Side-chain swaps in a nanobody against a PDZ domain-containing protein

The target is a PDZ domain-containing protein from an unclassified Bradyrhizobium: MPTPGIAIVAASEAVAARLGTEGLIVVRTAPGSPAERAGIRGVDLSSGTLGDVITAADGKLVRRLSDLTDRIEQIGIGKPVRLSLRCEGGARDADVDIGRAH

The starting nanobody, numbered sequentially like the target, is: QVQLQESGGGLVQPGGSLRLSCAASGLTSSKNFMGWFRQAPGKEREFVAMILPELGLTDYADSVKGRFTISRDNGKNTVYLQMDSLKPEDTAVYYCAARNAVKPTSGGSPRKFSWGQGTQVTVSS

This is the structural model for those sequences.
């Protein structure tokens, strides 16, 4: 069975805690992925920007990767998940289509 | 108050090497982006290299990849730029820069880079 996903690389919970961050830090998105198409941003070292942090999925708190992947598996491929995101400029929601994970 | 002091600049022939150092004081956290920008006369300041050790990440401007290496002392707020295979186009004032790894959940104003006073690097035969 294909594994549902949105194709991000995220920092570990331990790293996020060391950076004082509550949520899942997006390090990068795969090119052409659902996450990239939804405008999710990873770390940009040239501007000194940490990027987006996922704080919730469909209103349920996200602290670690398993919180996100469990929700994505419940929803399934071909449907959206609504992510709550935070960055330096504030908070926003994004609908991200769930696709096949690697 | 954050203060950044660069050292290690100088005059070097093409193909030569220099190592820049930046000592930081007044940082309230070890969790900072730290790196280097440069500015040649009549040009805008441009990115050279950046390190964020907490994520194990480094990045370089394309023009310096493979020739420059950024590093940071363990347990110290000192960053280094090893510059090898120097070219005349590397001639510039090199500025150390630091920025707090801003908590992404904050609604406050983004923090700006803190800058050093700069160190001159001249690559000329």
């Amino acid at each position: 069975m294909p594994t549902p996903g949105i194709a991000i690389v995220a920092a570990s919970e331990a790293v996020a805690a060391r950076l004082g961050t509550e949520g899942l830090i997006v390090v990068r998105t795969a090119p052409g992925s659902p996450a990239e198409r939804a405008g999710i941003r990873g770390v940009d070292l040239s501007s000194g920007t940490l990027g987006d942090v996922i704080t919730a999925a469909d209103g349920k708190l996200v602290r670690r990767l398993s919180d996100l992947t469990d929700r994505i598996e419940q929803i399934g491929i071909g449907k959206p998940v609504r992510l709550s995101l935070r960055c330096e400029g504030g908070a926003r929601d994004a609908d991200v289509d769930i696709g096949r994970a690697h | 108050q954050v203060q950044l002091q660069e050292s290690g600049g100088g005059l070097v022939q093409p193909g030569g090497s220099l190592r820049l150092s930046c000592a930081a004081s007044g940082l309230t956290s070890s969790k900072n982006f730290m790196g280097w920008f440069r500015q040649a006369p009549g040009k805008e300041r441009e990115f050279v290299a950046m390190i964020l050790p907490e994520l194990g990440l480094t990045d370089y401007a394309d023009s310096v990849k493979g020739r420059f290496t950024i590093s940071r002392d363990n347990g110290k707020n000192t960053v280094y730029l090893q510059m090898d295979s120097l070219k005349p186009e590397d001639t510039a004032v090199y500025y150390c820069a630091a920025r707090n790894a801003v908590k992404p959940t904050s609604g406050g104003s983004p923090r700006k880079f803190s800058w050093g006073q700069g160190t001159q690097v001249t690559v000329s035969s």

Every structure and binding effect described here is computed, not measured.

1. Does the nanobody swap L55N make the predicted association with the target less stable? Yes, far less stable. In the parent sequence, meaning the best design so far, L55 of CDR2 rests against the target's helix residues V15 and L19. With asparagine, no reliable bound structure emerges. A polar amide probably makes a poor partner for these greasy side chains, and leucine stays.

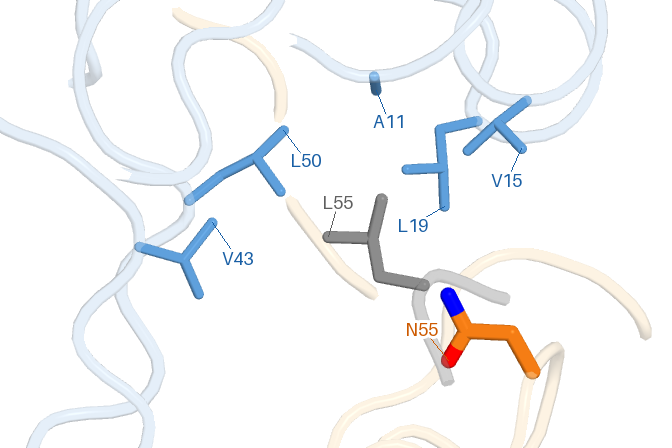
L55N laid onto the parent pose near target V15 and L19, with the old side chain gray, the new one orange and target residues blue. Each close-up shows one of several predicted models, with close polar atoms joined by dashes; only those that persist from model to model count as bonds in the text.

2. How does the combination of L55Y, T58P and T105F look for binding? Poor; predicted binding deteriorates sharply, and the pose becomes uncertain. Besides changing L55, this design alters two residues at the fringe: T58 grazes the target's L45, and T105 its R86. The rings may be too bulky, or proline may distort CDR2, but the causes cannot be separated. None is kept.

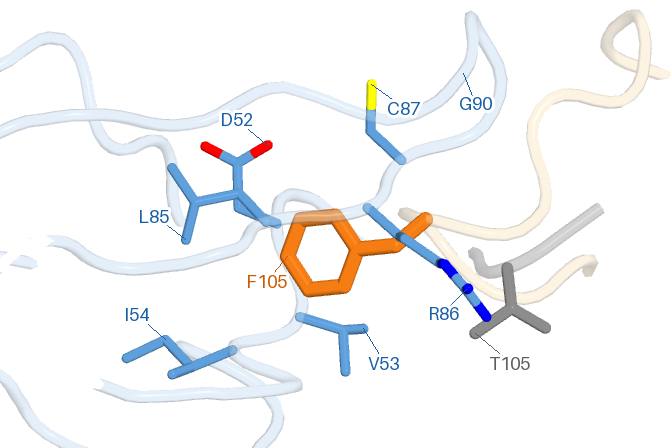
T105F laid onto the parent pose near target V53, R86 and C87.

3. Are F33V and T105L together expected to increase affinity? No; little change is expected. F33 in CDR1 covers the target's V43, L45, G48, T49 and L50, whereas valine reaches only G48. L105 meets target E88 and makes a backbone hydrogen bond to target R41. The nanobody's L52, A101 and V102 also gain contacts, while its R99 loses a hydrogen bond to target G48 and a salt bridge to E88. Gains and losses seem to cancel, and the parent sequence stands.

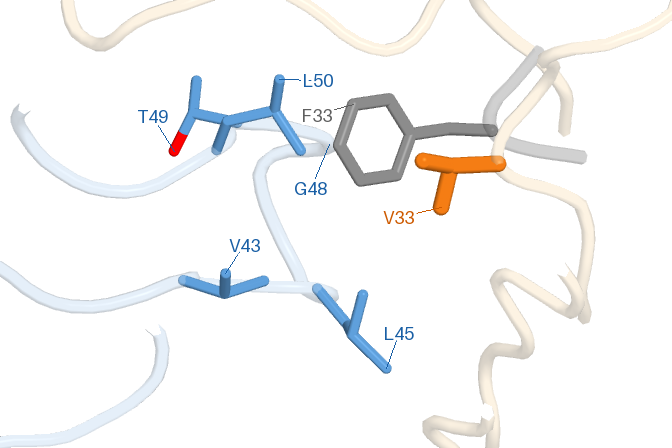
F33V beside target V43, L45, G48, T49 and L50.

4. Suppose the budget covers only designs predicted to bind better. Does P110R with F113L qualify? It doesn't; predicted binding falls steeply. In the parent's CDR3, P110 skims the target's E88 and F113 leans on its S47. Arginine might seem a natural partner for glutamate, but no dependable pose supports that pairing. Losing either proline's rigidity or the aromatic ring could be responsible, and both swaps are dropped.

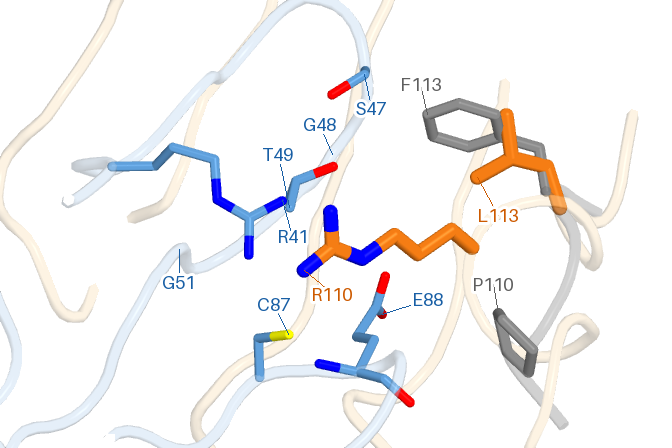
F113L and P110R laid onto the parent pose near target S47, G48 and E88.

5. Which direction does predicted binding move with F33S and L57F? Downward, a long way. The parent's L57 in CDR2 lies against the target's V27, V43 and L45, sharing the last two with F33. Serine removes most of one hydrophobic side chain while phenylalanine enlarges the other, so this patch may no longer be covered snugly. The design has no convincing placement and is discarded.

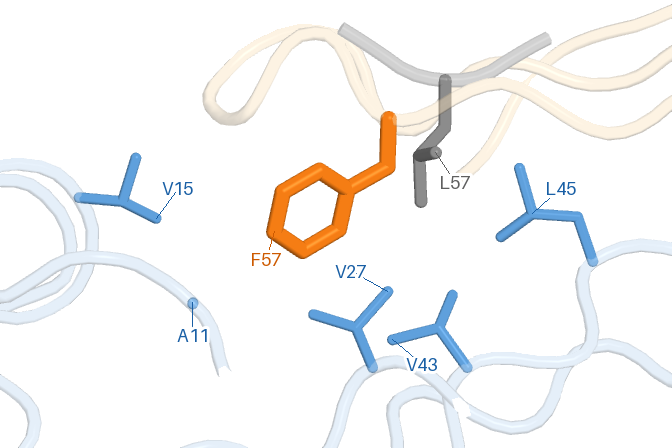
L57F beside target V27, V43 and L45.

6. Do F33Y, L57K and F113Y make the modelled association less stable? Yes, much less stable, with no clear binding arrangement. Each tyrosine adds a hydroxyl to a ring that touches the target, and lysine brings a charge to the target's V27, V43 and L45. Burying polar groups without partners is costly, which may explain the drop, though no single swap can be blamed. All are left behind.

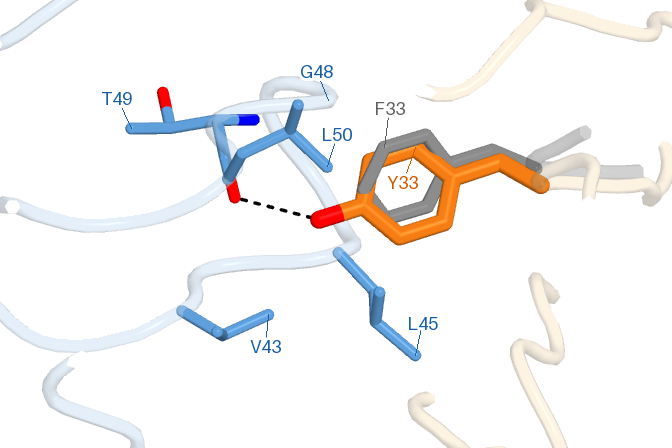
F33Y beside target V43, L45 and L50.

7. How does the set F33L, L57V and G108L look? Poor; computed binding is far weaker, and the complex cannot be placed with confidence. The first two swaps keep hydrophobic character but shrink the side chains over the target's V43 and L45. G108 has no lasting target contact, though its flexibility may help shape CDR3. Hydrophobicity alone seems insufficient, and the parent sequence remains.

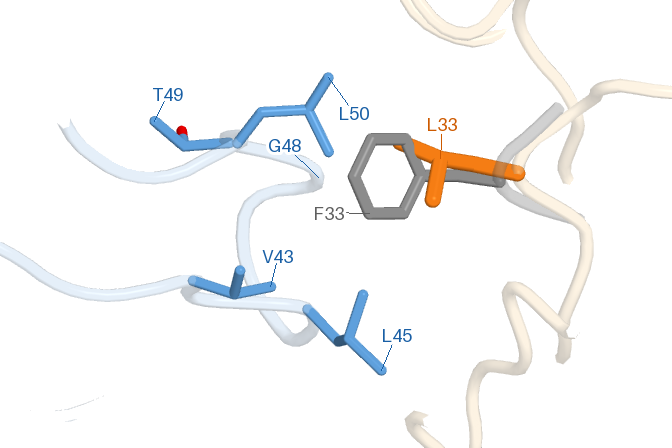
F33L beside target V43, L45 and L50.

8. Is F33W expected to increase affinity? No; a large decrease is expected, and no trustworthy pose remains. This time the swap comes alone, so the effect belongs to position 33. Tryptophan is probably too large for the space phenylalanine occupies between the target's V43 and L50, especially as the smaller valine is tolerated in design 3. F33 is retained.

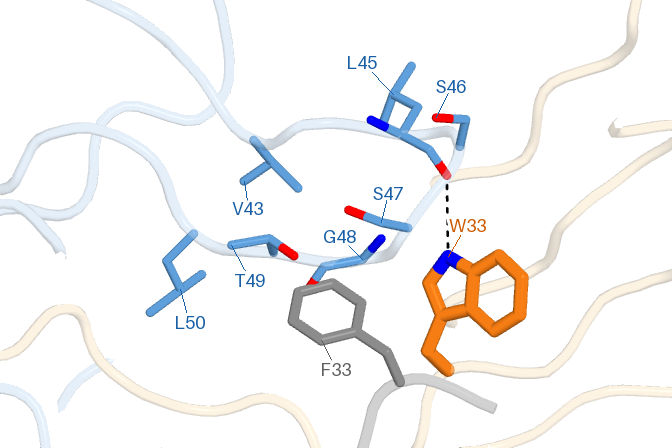
F33W beside target V43, L45, G48 and L50.

9. Does V102A with T105S earn a place in a budget reserved for improvements? It does; predicted binding goes up. V102 has no steady target contact, and alanine there just brushes the target's L19. Serine gives up T105's faint contact with target R86. These small changes do not explain the gain, though removing two branched side chains may help CDR3 settle. Both swaps enter the parent sequence.

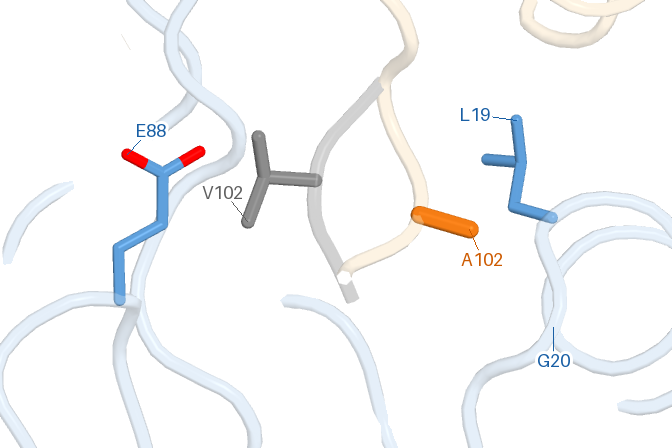
V102A near target L19, G20 and E88.

10. Which way does computed binding move with T58D, R99H and R111Y? Steeply downward, leaving the pose in doubt. The parent's R99 in CDR3 hydrogen-bonds to the backbone of target G48 and forms a salt bridge with target E88. Histidine, shorter and mostly neutral, is unlikely to do both. Aspartate also puts a charge near the target's L45, while R111 has no regular contact to lose. None of the three is adopted.

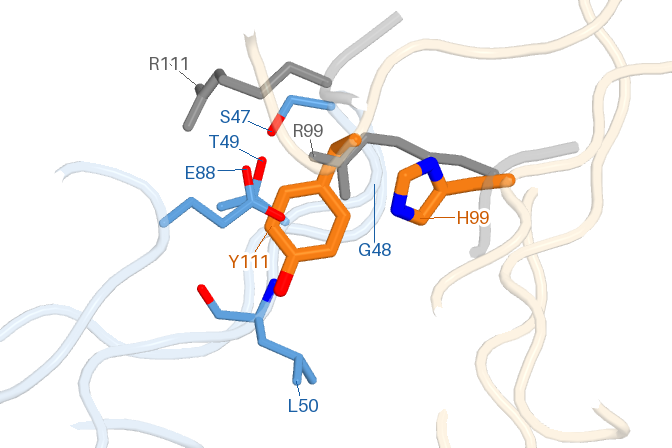
R111Y and R99H laid onto the parent pose near target S47, G48 and E88.

11. Do L57F and R99H make the predicted association less stable? Yes, considerably, and no credible complex forms. Phenylalanine may crowd the target's V43 and L45, where L57 sits, and histidine may fall short of the target's E88. Both swaps have appeared in other designs with large predicted losses, but never alone, so either could be at fault. The parent sequence is unchanged.

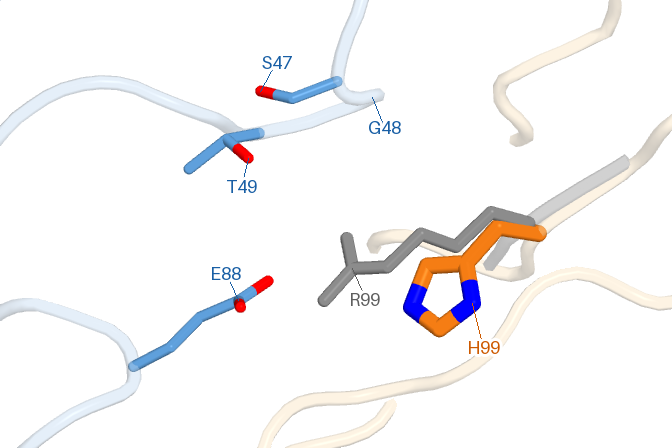
R99H laid onto the parent pose near target G48 and E88.

12. How does E54A look for binding? Promising: predicted binding improves. Glutamate and alanine at this CDR2 position both touch the target's L19, so no new contact accounts for the gain. A plausible reading is that alanine keeps the nonpolar contact without holding a charge beside a hydrophobic helix surface. A54 is carried forward.

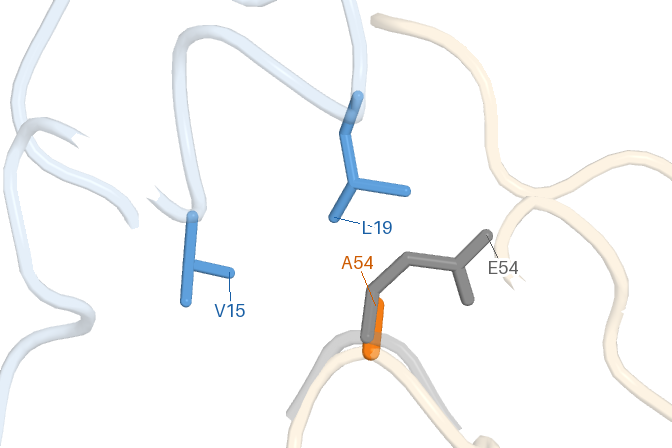
E54A beside target V15 and L19.

13. Is K103V expected to increase affinity? No; a large decrease is expected. The parent's K103 lies against the target's G20, and its backbone hydrogen-bonds to the backbone of target L19. Valine could in principle make that bond too, yet the design yields no secure pose. Its branched side chain may not suit this arrangement of CDR3, and the parent sequence keeps lysine.

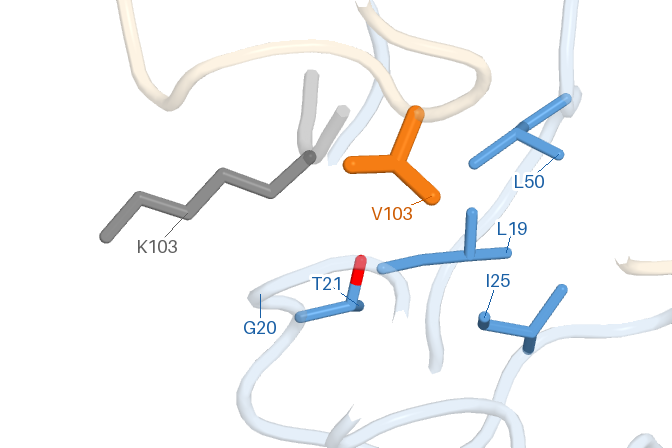
K103V laid onto the parent pose near target L19, G20 and T21.

14. If only improvements are funded, does R99N qualify? It doesn't; modelled binding drops heavily, and the bound position is unresolved. Asparagine can donate hydrogen bonds, but it lacks the reach and charge with which arginine links the target's G48 and E88. That is the likely cost here, although design 3 suggests other contacts can sometimes compensate. The swap is set aside.

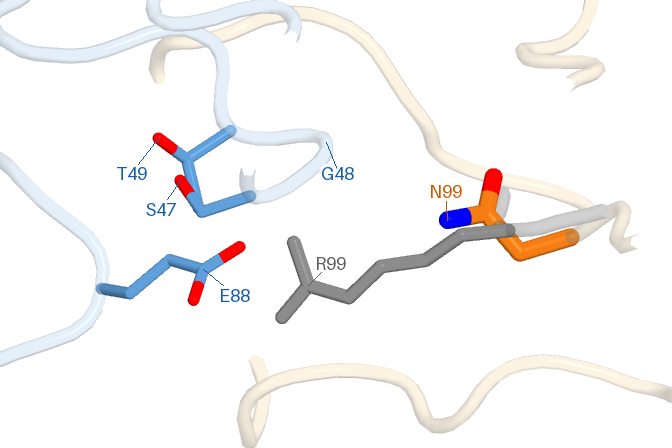
R99N laid onto the parent pose near target S47, G48 and E88.

15. Which direction does predicted binding move with N32Y, R99K and K103V? Upward. K99 keeps the salt bridge to target E88 and hydrogen-bonds to the backbone of both S47 and G48. V103 trades lysine's contacts for a backbone hydrogen bond to target T21 and a seat against L50, V53, R86 and C87, a largely nonpolar site suited to valine. Position 32 makes no steady contact before or after. Since K103V alone is strongly disfavored, it apparently needs one or both companions, perhaps to reposition CDR3. All three join the parent sequence.

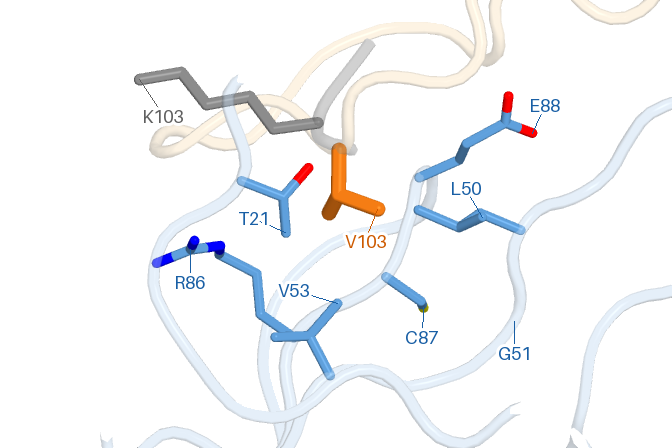
K103V beside target T21, L50, V53, R86 and C87.

16. Do S29L, G107N and R111G make the computed association less stable? No, stability is about the same. Positions 29 and 107 stay clear of the target, and position 111 only grazes its E88 with either residue. The nanobody's K31 loses contact with target R18, and V103 its hydrogen bond to T21, at no evident net cost. With nothing gained, the swaps are not kept.

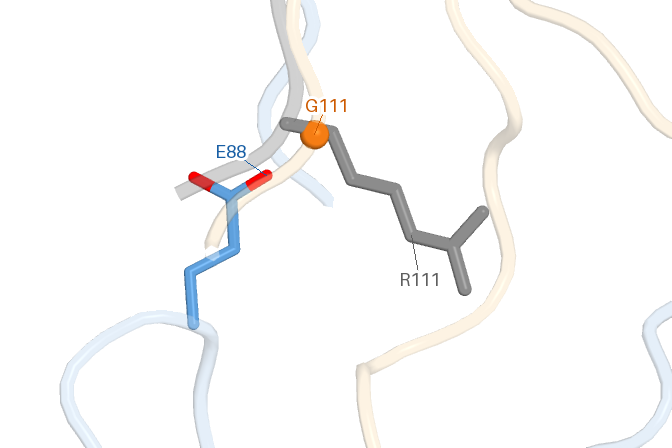
R111G near target E88.

17. How does P104S look for binding? Unremarkable, with predicted binding essentially unchanged. In the starting design, P104 covers much of the site that V103 now holds, but in the parent sequence it merely skims the target's R86, as does serine. That probably explains the tolerance. Contacts from K31 to target R18 and from L55 to target V27 lapse, and proline stays.

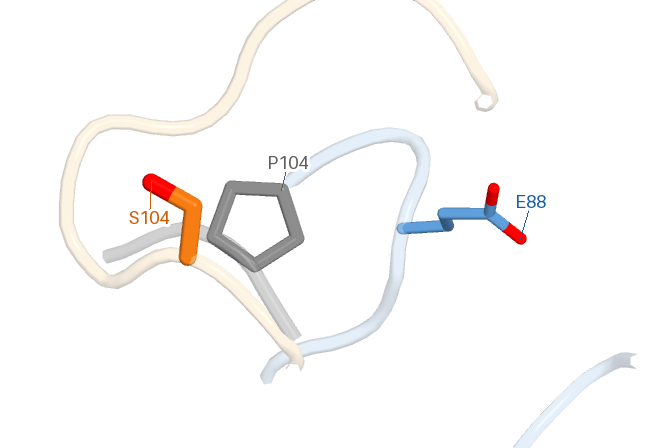
P104S with target E88.

18. Are N100P, P104S and S109E expected to increase affinity? No; no real change is expected. Positions 100 and 109 have no persistent target contact in either form. S104 gains a backbone hydrogen bond to target R86 and K31 reaches target L19, but V103 loses its bond to T21. The exchange appears roughly even, and the parent sequence is retained.

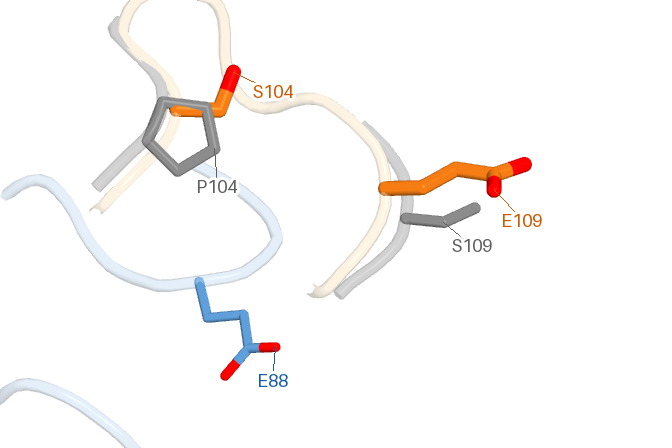
P104S and S109E with target E88.

The best design overall is design 15, which carries N32Y, E54A, R99K, V102A, K103V and T105S. It has a confidently modelled interface and is predicted to bind far better than the start.

Its sequence is: QVQLQESGGGLVQPGGSLRLSCAASGLTSSKYFMGWFRQAPGKEREFVAMILPALGLTDYADSVKGRFTISRDNGKNTVYLQMDSLKPEDTAVYYCAAKNAAVPSSGGSPRKFSWGQGTQVTVSS

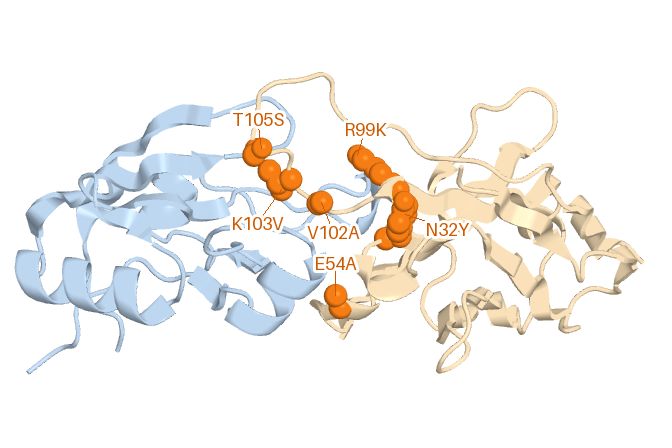
The final complex, with the target pale blue, the nanobody pale orange and side chains that differ from the start as orange spheres.

For this target, the predictions favor well-fitted hydrophobic side chains at the center of the interface. The nanobody's F33 and L57 cover the target's V43 and L45, with M50 and D59 also meeting L45, while F47 and F113 rest on target S46 and S47. L55 suits the target's A11, V15 and V27, and a small, uncharged A54 suits its L19.

In CDR3, the predictions favor a long, positive side chain at 99 that reaches the target's G48 backbone and E88. Valine at 103 fills the site around target L50, V53 and C87, but is favored only alongside Y32 and K99. Alanine at 102 and serine at 105 are favored as a pair.

The models argue against tryptophan at 33, asparagine at 55 or 99, and, less directly, changing L57. The swaps tried at the peripheral positions 29, 100, 104, 107 and 109 appear tolerated in the final design, but bring no predicted gain.